User: Here is the chemical problem: the site is a helical surface where oily side chains sit among charged ones, with flexible loops at its edge. A binder has to cover the grease without stranding its own charges or burying the target's unpaired. The target is the N-terminal domain of the co-chaperone DjlA from Hyphomicrobiales, and the binder is a nanobody, numbered straight along its chain.

Target: MLSVFRNFLAELTGGGTDKGFGEDDHRLAAAALLHHVVAVDGEVTESERQRLHDLLQNRYGLDADATEDLMRAAEKADDEAVDFYRFTSVLKTRLDEIDREQIVAMMWDLVYADGRLTEFEDNVIWRVADLLGVSGRARLRLKKIVQSGGNVVADIAPQES

Starting nanobody: QVQLQESGGGLVQAGGSLRLSCAASGTIYIFNIMGWYRQAPGKERELVAGISTSGRAAYADSVKGRFTISRDNAKNTVYLQMNSLKPEDTAVYYCAVALLYIGRGGRGAEYWGQGTQVTVSS

Backbone model:
């Protein structure tokens, strides 16, 4: 867990500490997009709900009650949305490119949980990434990282052992 | 496994400056938080500063305005510029890395350096 930096997570993730998740809250926008991706093929499974819960909790440093509140608000916002533009607009306004890349990586992580990716899920993620202004090169790099289980060999000369 | 190597500690007069560095090597996830803790004799470790891959930084109130954290993502290296140092800043400074794991079945991991001594004399 990210306990060593827990006291700083709100500042480090660019999120506020408000308990209410208003329409302009980037955490709500991200959660709504993540919910949409897992819901695209039908009902969200309990496994997918738990993974979404863990991603949001870890990403934003939320306690269990706040995470459940965010998930409930995200489901409602996704259900009411006509398109993705409202959510992607909030994210582009509030987050820099690296933070937006992280959201795209979270989407890949959710849909690759069982090792399979549907064409529908892939198309949604590519569309959202485009609206977020994440370059095609970055999208391919992020997909590859997630496919490898999140393990990245840094350009730092790794020690053998 | 991630290895952390701190450098830049030493003895300095009050009002002076030091710059700490911490280089991370090994298998490092692209999304991480790097930062610094310190531990003075007889006290518990306290969080000093942290910085995300995107460059967002946070600081303990006791060091705001005096310390600046920065990072070089290409080198996986974090820096702590410590200005206007006070005797109260005397401590062992530890580098820490939290991997923001994105991937199947895993959670993040945390790694610590060996520490570097900073001594501020009056």
């Amino acid at each position: 867990m990210l306990s060593v930096f827990r006291n700083f997570l709100a500042e480090l993730t660019g999120g506020g500490t408000d308990k209410g998740f208003g329409e302009d809250d980037h955490r709500l926008a991200a959660a709504a997009l993540l919910h949409h991706v897992v819901a695209v093929d039908g009902e969200v499974t309990e496994s997918e709900r738990q993974r979404l819960h863990d991603l949001l909790q870890n990403r934003y440093g939320l306690d269990a009650d706040a995470t459940e509140d965010l998930m409930r608000a995200a489901e409602k916002a996704d259900d009411e949305a006509v398109d993705f533009y409202r959510f992607t607009s909030v994210l582009k306004t509030r987050l820099d490119e690296i933070d937006r890349e992280q959201i795209v990586a979270m989407m890949w992580d959710l849909v690759y949980a069982d090792g399979r990716l549907t064409e529908f899920e892939d198309n949604v993620i590519w569309r959202v990434a485009d609206l977020l202004g994440v370059s095609g090169r970055a999208r391919l790099r992020l997909k590859k990282i997630v496919q490898s289980g999140g393990n990245v060999v840094a350009d730092i000369a790794p020690q053998e052992s | 496994q991630v290895q952390l190597q701190e450098s830049g500690g030493g003895l300095v007069q009050a009002g002076g400056s030091l710059r700490l560095s911490c280089a991370a090597s090994g298998t490092i996830y692209i999304f991480n938080i790097m930062g610094w803790y310190r531990q003075a004799p007889g006290k518990e470790r306290e969080l000093v500063a942290g910085i995300s891959t995107s460059g967002r930084a946070a600081y303990a109130d006791s060091v705001k305005g005096r310390f600046t954290i920065s990072r070089d993502n290409a080198k996986n290296t974090v820096y702590l510029q410590m200005n206007s140092l006070k005797p109260e800043d005397t401590a062992v400074y530890y580098c820490a890395v939290a991997l923001l794991y994105i991937g199947r079945g895993g959670r993040g991991a945390e790694y610590w350096g060996q520490g570097t001594q900073v001594t501020v004399s009056s």

Reply: One caution first: every structure and every verdict on binding here is computed, and nothing has been measured. Each variant is compared with the best design so far.

User: Start in CDR3, with Glu110Trp. What does trading a negative charge for a large aromatic do?

Reply: It is predicted to bind worse, so Glu110 stays. Neither version has a dependable predicted placement on the target, so contacts can't explain the result.

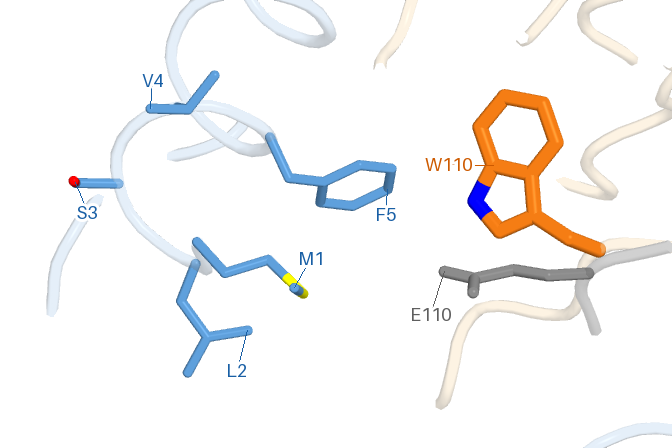
Close-up of Glu110Trp, with the old side chain gray, the new one orange and the target's residues, Met1 to Phe5, blue. The close-ups each come from a single predicted structure, whose polar contacts are dashed; a bond that most other predictions lack is treated as absent in the text.

User: And Ser54Met in CDR2, a small polar residue giving way to a longer, oily one?

Reply: The calculation disfavors it, and Ser54 stays. Again neither pose is reliable enough to say what either side chain touches, so the cause remains open.

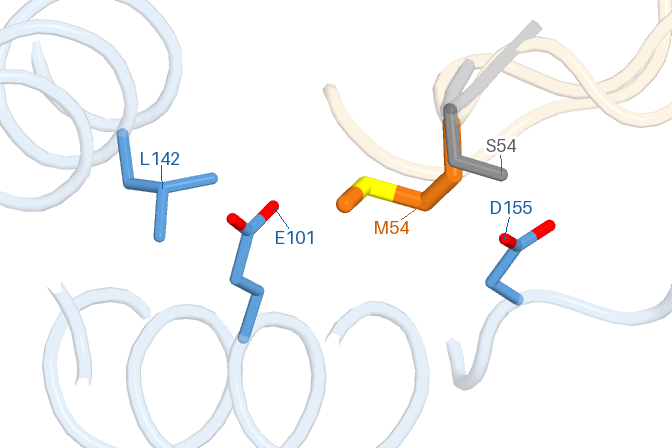
Close-up of Ser54Met, with the old binder laid onto the new pose, near the target's Glu101, Leu142 and Asp155.

User: Take two swaps together, Ile33Gly+Glu110Leu, in CDR1 and CDR3.

Reply: The pair scores below the starting design in the calculation, and neither swap is kept. One removes an oily side chain and the other removes a charge, but with no trustworthy pose before or after, the loss can't be assigned to either.

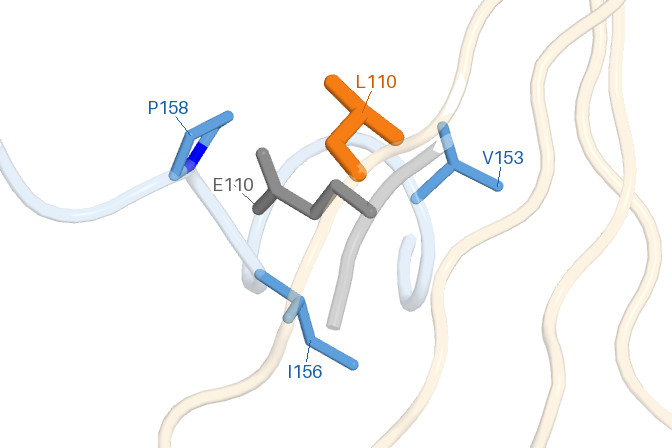
Close-up of Glu110Leu, with the old binder laid onto the new pose, near the target's Val153, Ile156 and Pro158.

User: What about Ile30Tyr+Ser52Leu, in CDR1 and CDR2?

Reply: This variant is predicted to bind better and becomes the best design so far, carrying both swaps. A dependable pose now appears: Tyr30 rests against the target's Ile145, and Leu52 against its Leu12. Both are oily contacts, which plausibly suits this surface, but the pair doesn't show which swap helps.

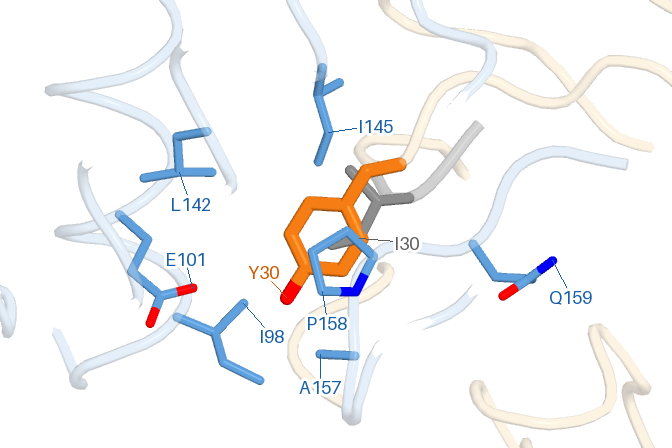
Close-up of Ile30Tyr, with target residues including Ile98, Leu142, Ile145 and Pro158.

User: On that design, try Ile33Glu+Gly106Met, in CDR1 and CDR3.

Reply: It is predicted to bind worse, and both swaps are dropped. Ile33 had been packed against the target's Phe5, while Gly106 only brushed Arg51; neither replacement has a reliable position. A charge placed against Phe5 is a likely problem, though Gly106Met may contribute.

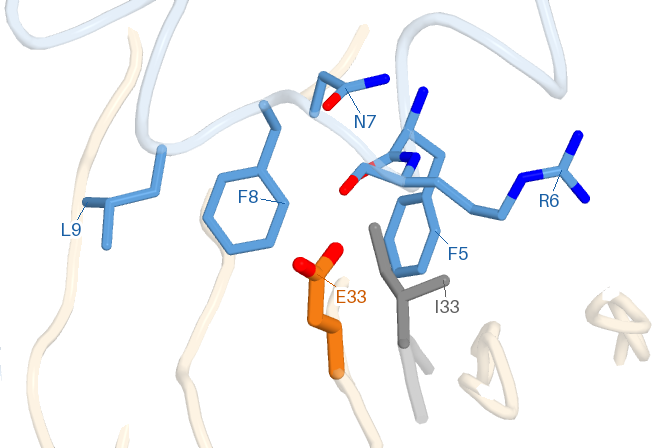
Close-up of Ile33Glu, with target residues Phe5 to Leu9.

User: Then Ala58Lys in CDR2, which adds a long, positively charged side chain?

Reply: That swap alone is disfavored by the calculation, so Ala58 stays. The small alanine nestles against the target's Phe8 and Leu12, and lysine has no dependable placement there. Probably its charge is a poor match for two oily neighbors.

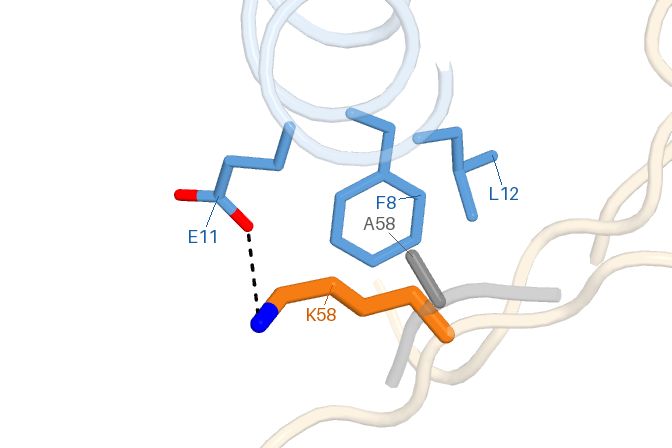
Close-up of Ala58Lys, with the target's Phe8, Glu11 and Leu12.

User: Next, Ile28Gln+Gly103Tyr, in CDR1 and CDR3.

Reply: The combination is predicted to bind far worse, and it is set aside. Ile28 had only light contact with the target's Gly150 and Asn151, while the backbone of Gly103 made a hydrogen bond to Arg51. Neither new residue is placed reliably, and the pair leaves the blame undivided.

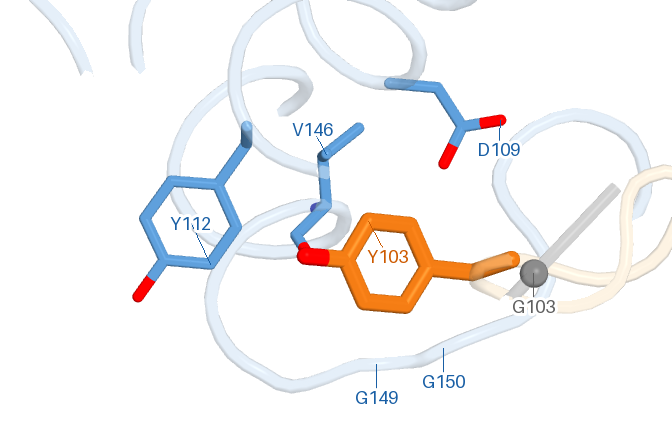
Close-up of Gly103Tyr, with the target's Asp109, Tyr112, Val146, Gly149 and Gly150.

User: Consider position 28 by itself, then: Ile28Lys.

Reply: Predicted to be severely damaging, this single swap is rejected. The light touch on Gly150 and Asn151 seems too small to account for so large a drop. Losing an oily side chain for a charged one may matter, but the contacts don't show how.

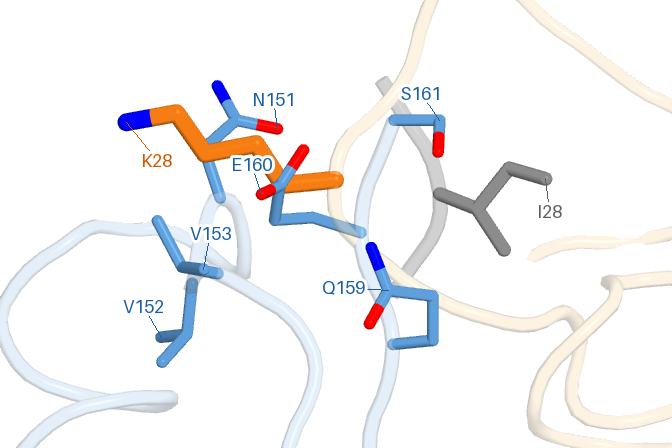
Close-up of Ile28Lys, with the variant laid onto the earlier design's pose, near target residues including Asn151, Val152 and Val153.

User: What of Arg56Gly in CDR2, which removes a whole charged side chain?

Reply: It scores above the best design so far in the calculation and takes its place. That is surprising on contacts alone: Arg56 packed against the target's Leu12 and its side chain hydrogen-bonded to that residue's backbone, whereas Gly56 hardly meets it. Elsewhere, Tyr30 moves from Ile145 to Ile98, Phe31 also gains Ile98, and Glu110 loses Leu2. Perhaps shedding a bulky charge lets the oily contacts settle better, but that is only an inference.

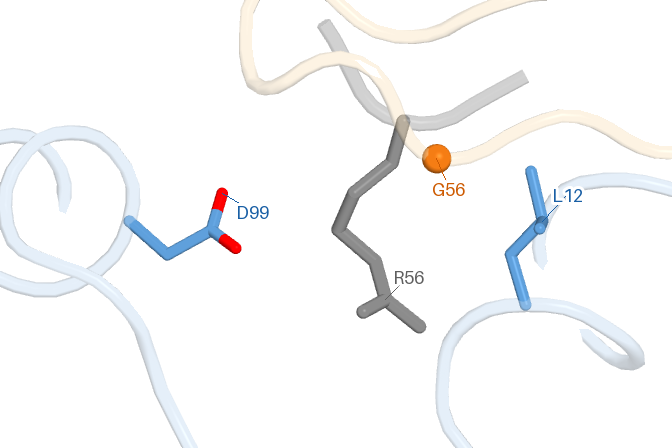
Close-up of Arg56Gly, with the target's Leu12 and Asp99.

User: With glycine there, how about Met34Ile+Gly56Glu, in CDR1 and CDR2?

Reply: The calculation strongly disfavors this variant, and Met34 and Gly56 remain. Both made only slight contact, with the target's Phe5 and Leu12 respectively, and neither replacement is dependably placed. A charge beside Leu12 may be unwelcome, but the swaps aren't separated.

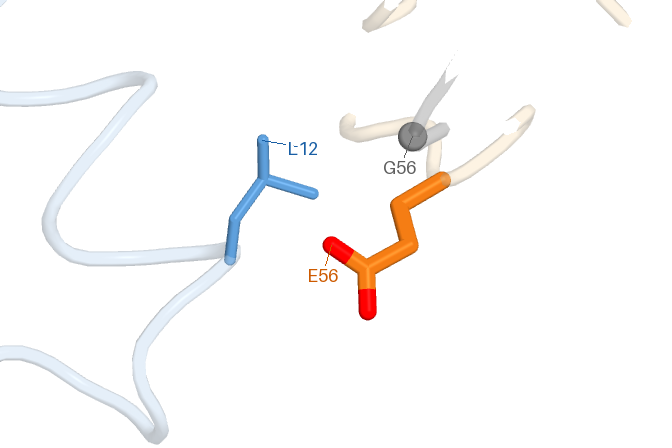
Close-up of Gly56Glu, with the target's Leu12.

User: Now Ile28Thr+Val97Ile, in CDR1 and CDR3.

Reply: It is predicted to bind worse, and neither swap is carried on. Thr28 still grazes the target's Val152, exchanging Val153 for Ile156, and residue 97 grazes Phe5 either way. The binder shifts, however, and Thr27 loses Asn151 while Phe31 loses Ile98. Those losses fit the result, but don't reveal which swap causes them.

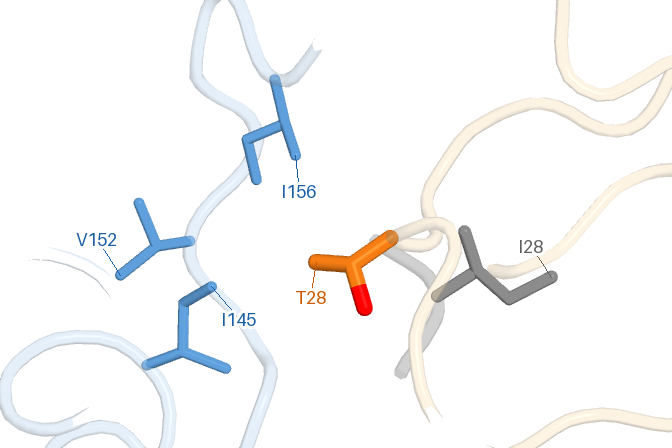
Close-up of Ile28Thr, with the old binder laid onto the new pose, near the target's Ile145, Val152 and Ile156.

User: Try two larger side chains in CDR3, Gly103Trp+Glu110Met.

Reply: Together they are predicted to bind far worse, and both are discarded. Beforehand, the backbone of Gly103 hydrogen-bonded to the target's Arg51, and Glu110 packed against Val4; afterwards neither position has a reliable pose. Bulk at 103 may be hard to fit, but the loss of Glu110's charge is tangled up with it.

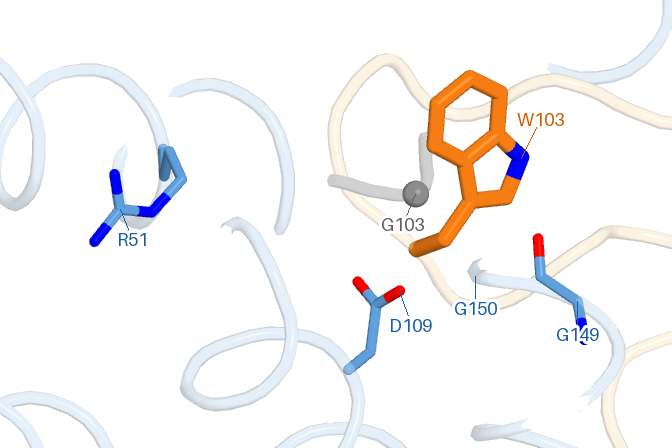
Close-up of Gly103Trp, with the target's Arg51, Asp109, Gly149 and Gly150.

User: And Ile33Asn in CDR1, on its own?

Reply: This one is predicted to be highly damaging, so Ile33 stays. The isoleucine packs against the target's Phe5 and Leu9, and asparagine finds no dependable place. A polar side chain is probably a poor partner for that oily pair.

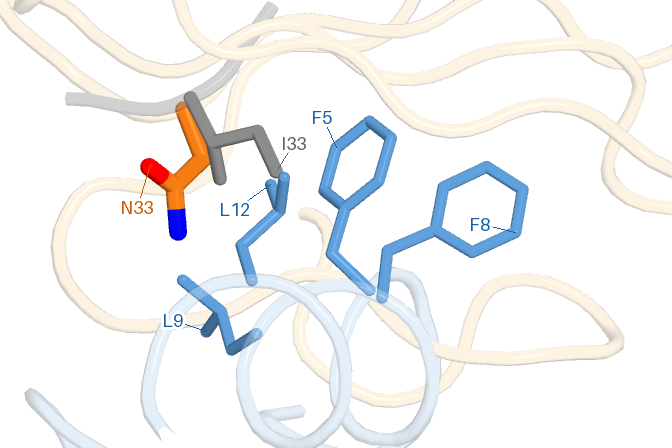
Close-up of Ile33Asn, with the variant laid onto the earlier design's pose, near the target's Phe5, Phe8, Leu9 and Leu12.

User: What happens with Tyr30Ile, which puts the original CDR1 residue back?

Reply: It is predicted to bind far better and becomes the best design so far, now with Leu52, Gly56 and Ile30. Tyr30 had leaned on the target's Ile98 and Pro158; Ile30 packs against Ile145 instead. A smaller, purely oily side chain may suit this spot better. The reversal also hints that Leu52 mattered in the earlier pair, without proving it.

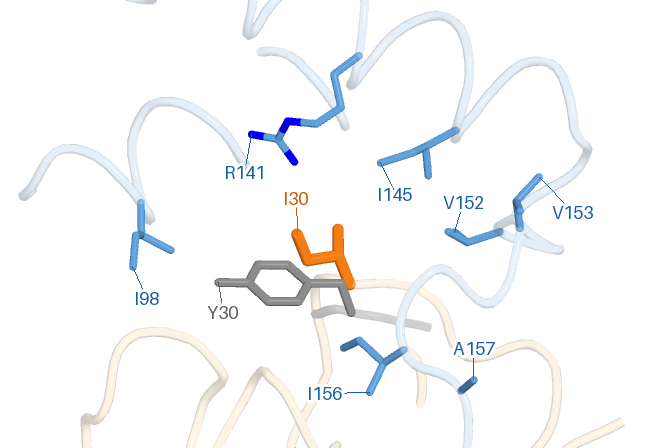
Close-up of Tyr30Ile, with target residues including Ile98, Arg141, Ile145 and Val152.

User: Position 28 again, with Ile28Leu?

Reply: It is predicted to be tolerated, scoring about the same, so the best design so far keeps isoleucine. Ile28 only skims the target's Gly150 and Val152, and Leu28 has no steady contact at all. Since both side chains are oily and similar in size, a small effect is unsurprising.

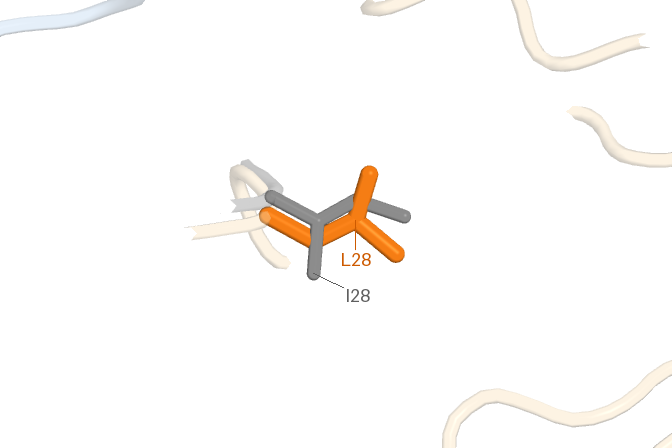
Close-up of Ile28Leu, where no target residue is close enough to be drawn.

User: Next, Ala58Tyr+Ile102Ala, in CDR2 and CDR3.

Reply: The pair falls far below the best design so far in the calculation and is refused. Tyr58 keeps the target's Phe8 and Leu12 and adds Glu11. Ala102 keeps Leu55 and its backbone hydrogen bond to Asp109, but loses Asp54 and Asn58, and Ile33 also lets go of Leu9. Shrinking Ile102 is a plausible cause, though Tyr58 can't be cleared.

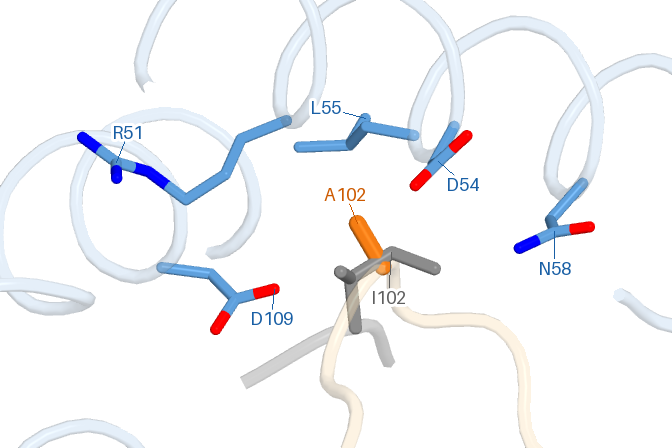
Close-up of Ile102Ala, with the target's Arg51, Asp54, Leu55, Asn58 and Asp109.

User: And Gly35Pro+Gly50Arg, in CDR1 and CDR2?

Reply: This variant is predicted to bind far worse, and both glycines stay. Gly35 lightly touches the target's Phe5, and Gly50 touches Phe5 and Phe8; neither replacement has a trustworthy position. Larger side chains, one of them charged, may not fit beside those rings, but the two effects aren't separated.

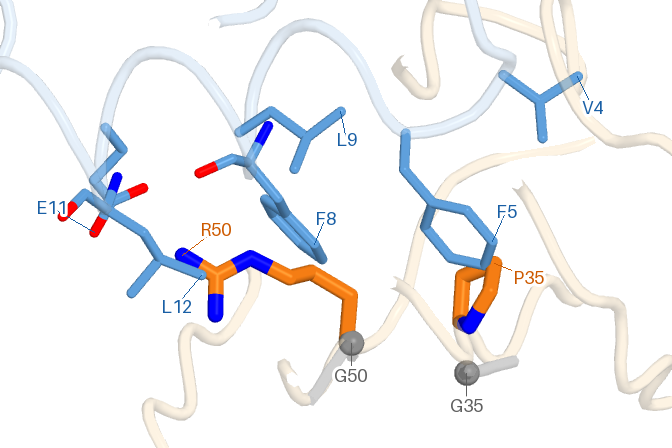
Close-up of Gly35Pro+Gly50Arg, with the variant laid onto the earlier design's pose, near target residues including Phe5, Phe8 and Leu12.

User: That completes the edits. Which design comes out on top?

Reply: The one reached with Tyr30Ile. Because that swap restores the original residue, it differs from the start only by Ser52Leu+Arg56Gly, and it is predicted to bind far better than the start.

Best design: QVQLQESGGGLVQAGGSLRLSCAASGTIYIFNIMGWYRQAPGKERELVAGILTSGGAAYADSVKGRFTISRDNAKNTVYLQMNSLKPEDTAVYYCAVALLYIGRGGRGAEYWGQGTQVTVSS

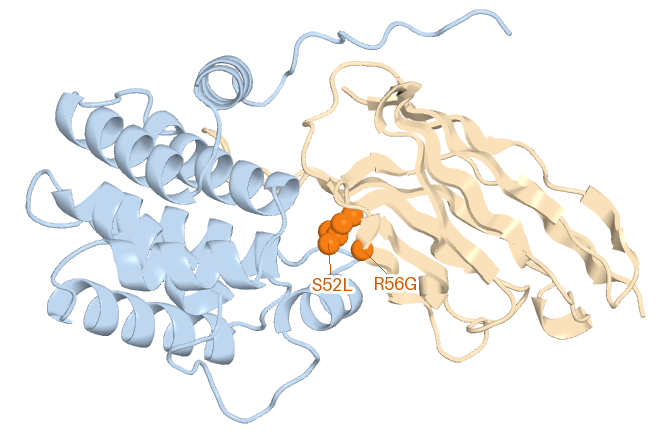
The whole final complex, with the target pale blue, the binder pale orange and the side chains that differ from the start shown as orange spheres.

User: So what does this target want from a binder?

Reply: The predictions favor an oily core with a few well-placed polar contacts. In CDR1, Ile33 packs against the target's Phe5 and Leu9; asparagine alone is strongly disfavored there, and glycine and glutamate fail in pairs. Ile30 meets Ile145 and outscores tyrosine in the later design. Position 28 accepts isoleucine or leucine, but not lysine; glutamine and threonine also fare poorly, though only in pairs.

In CDR2, Leu52 covers Leu12, and small Ala58 fits against Phe8 and Leu12, where lysine is disfavored. Gly56 is preferred to arginine. Ser54 hydrogen-bonds to Asp99 in the final model, which may be why methionine does poorly.

In CDR3, Ile102 fills the space by Asp54, Leu55 and Asn58, while Gly103 offers a backbone hydrogen bond to Asp109. Glu110 hydrogen-bonds to Ser3 and to the backbone of Val4, and tryptophan is disfavored in its place. The evidence at 102 and 103 comes only from paired swaps, so it is weaker.

What to avoid, on these predictions, is charge facing the Phe5, Phe8 and Leu12 patch, polar groups at position 33, and, more tentatively, bulk at the glycines at 35, 50 and 103.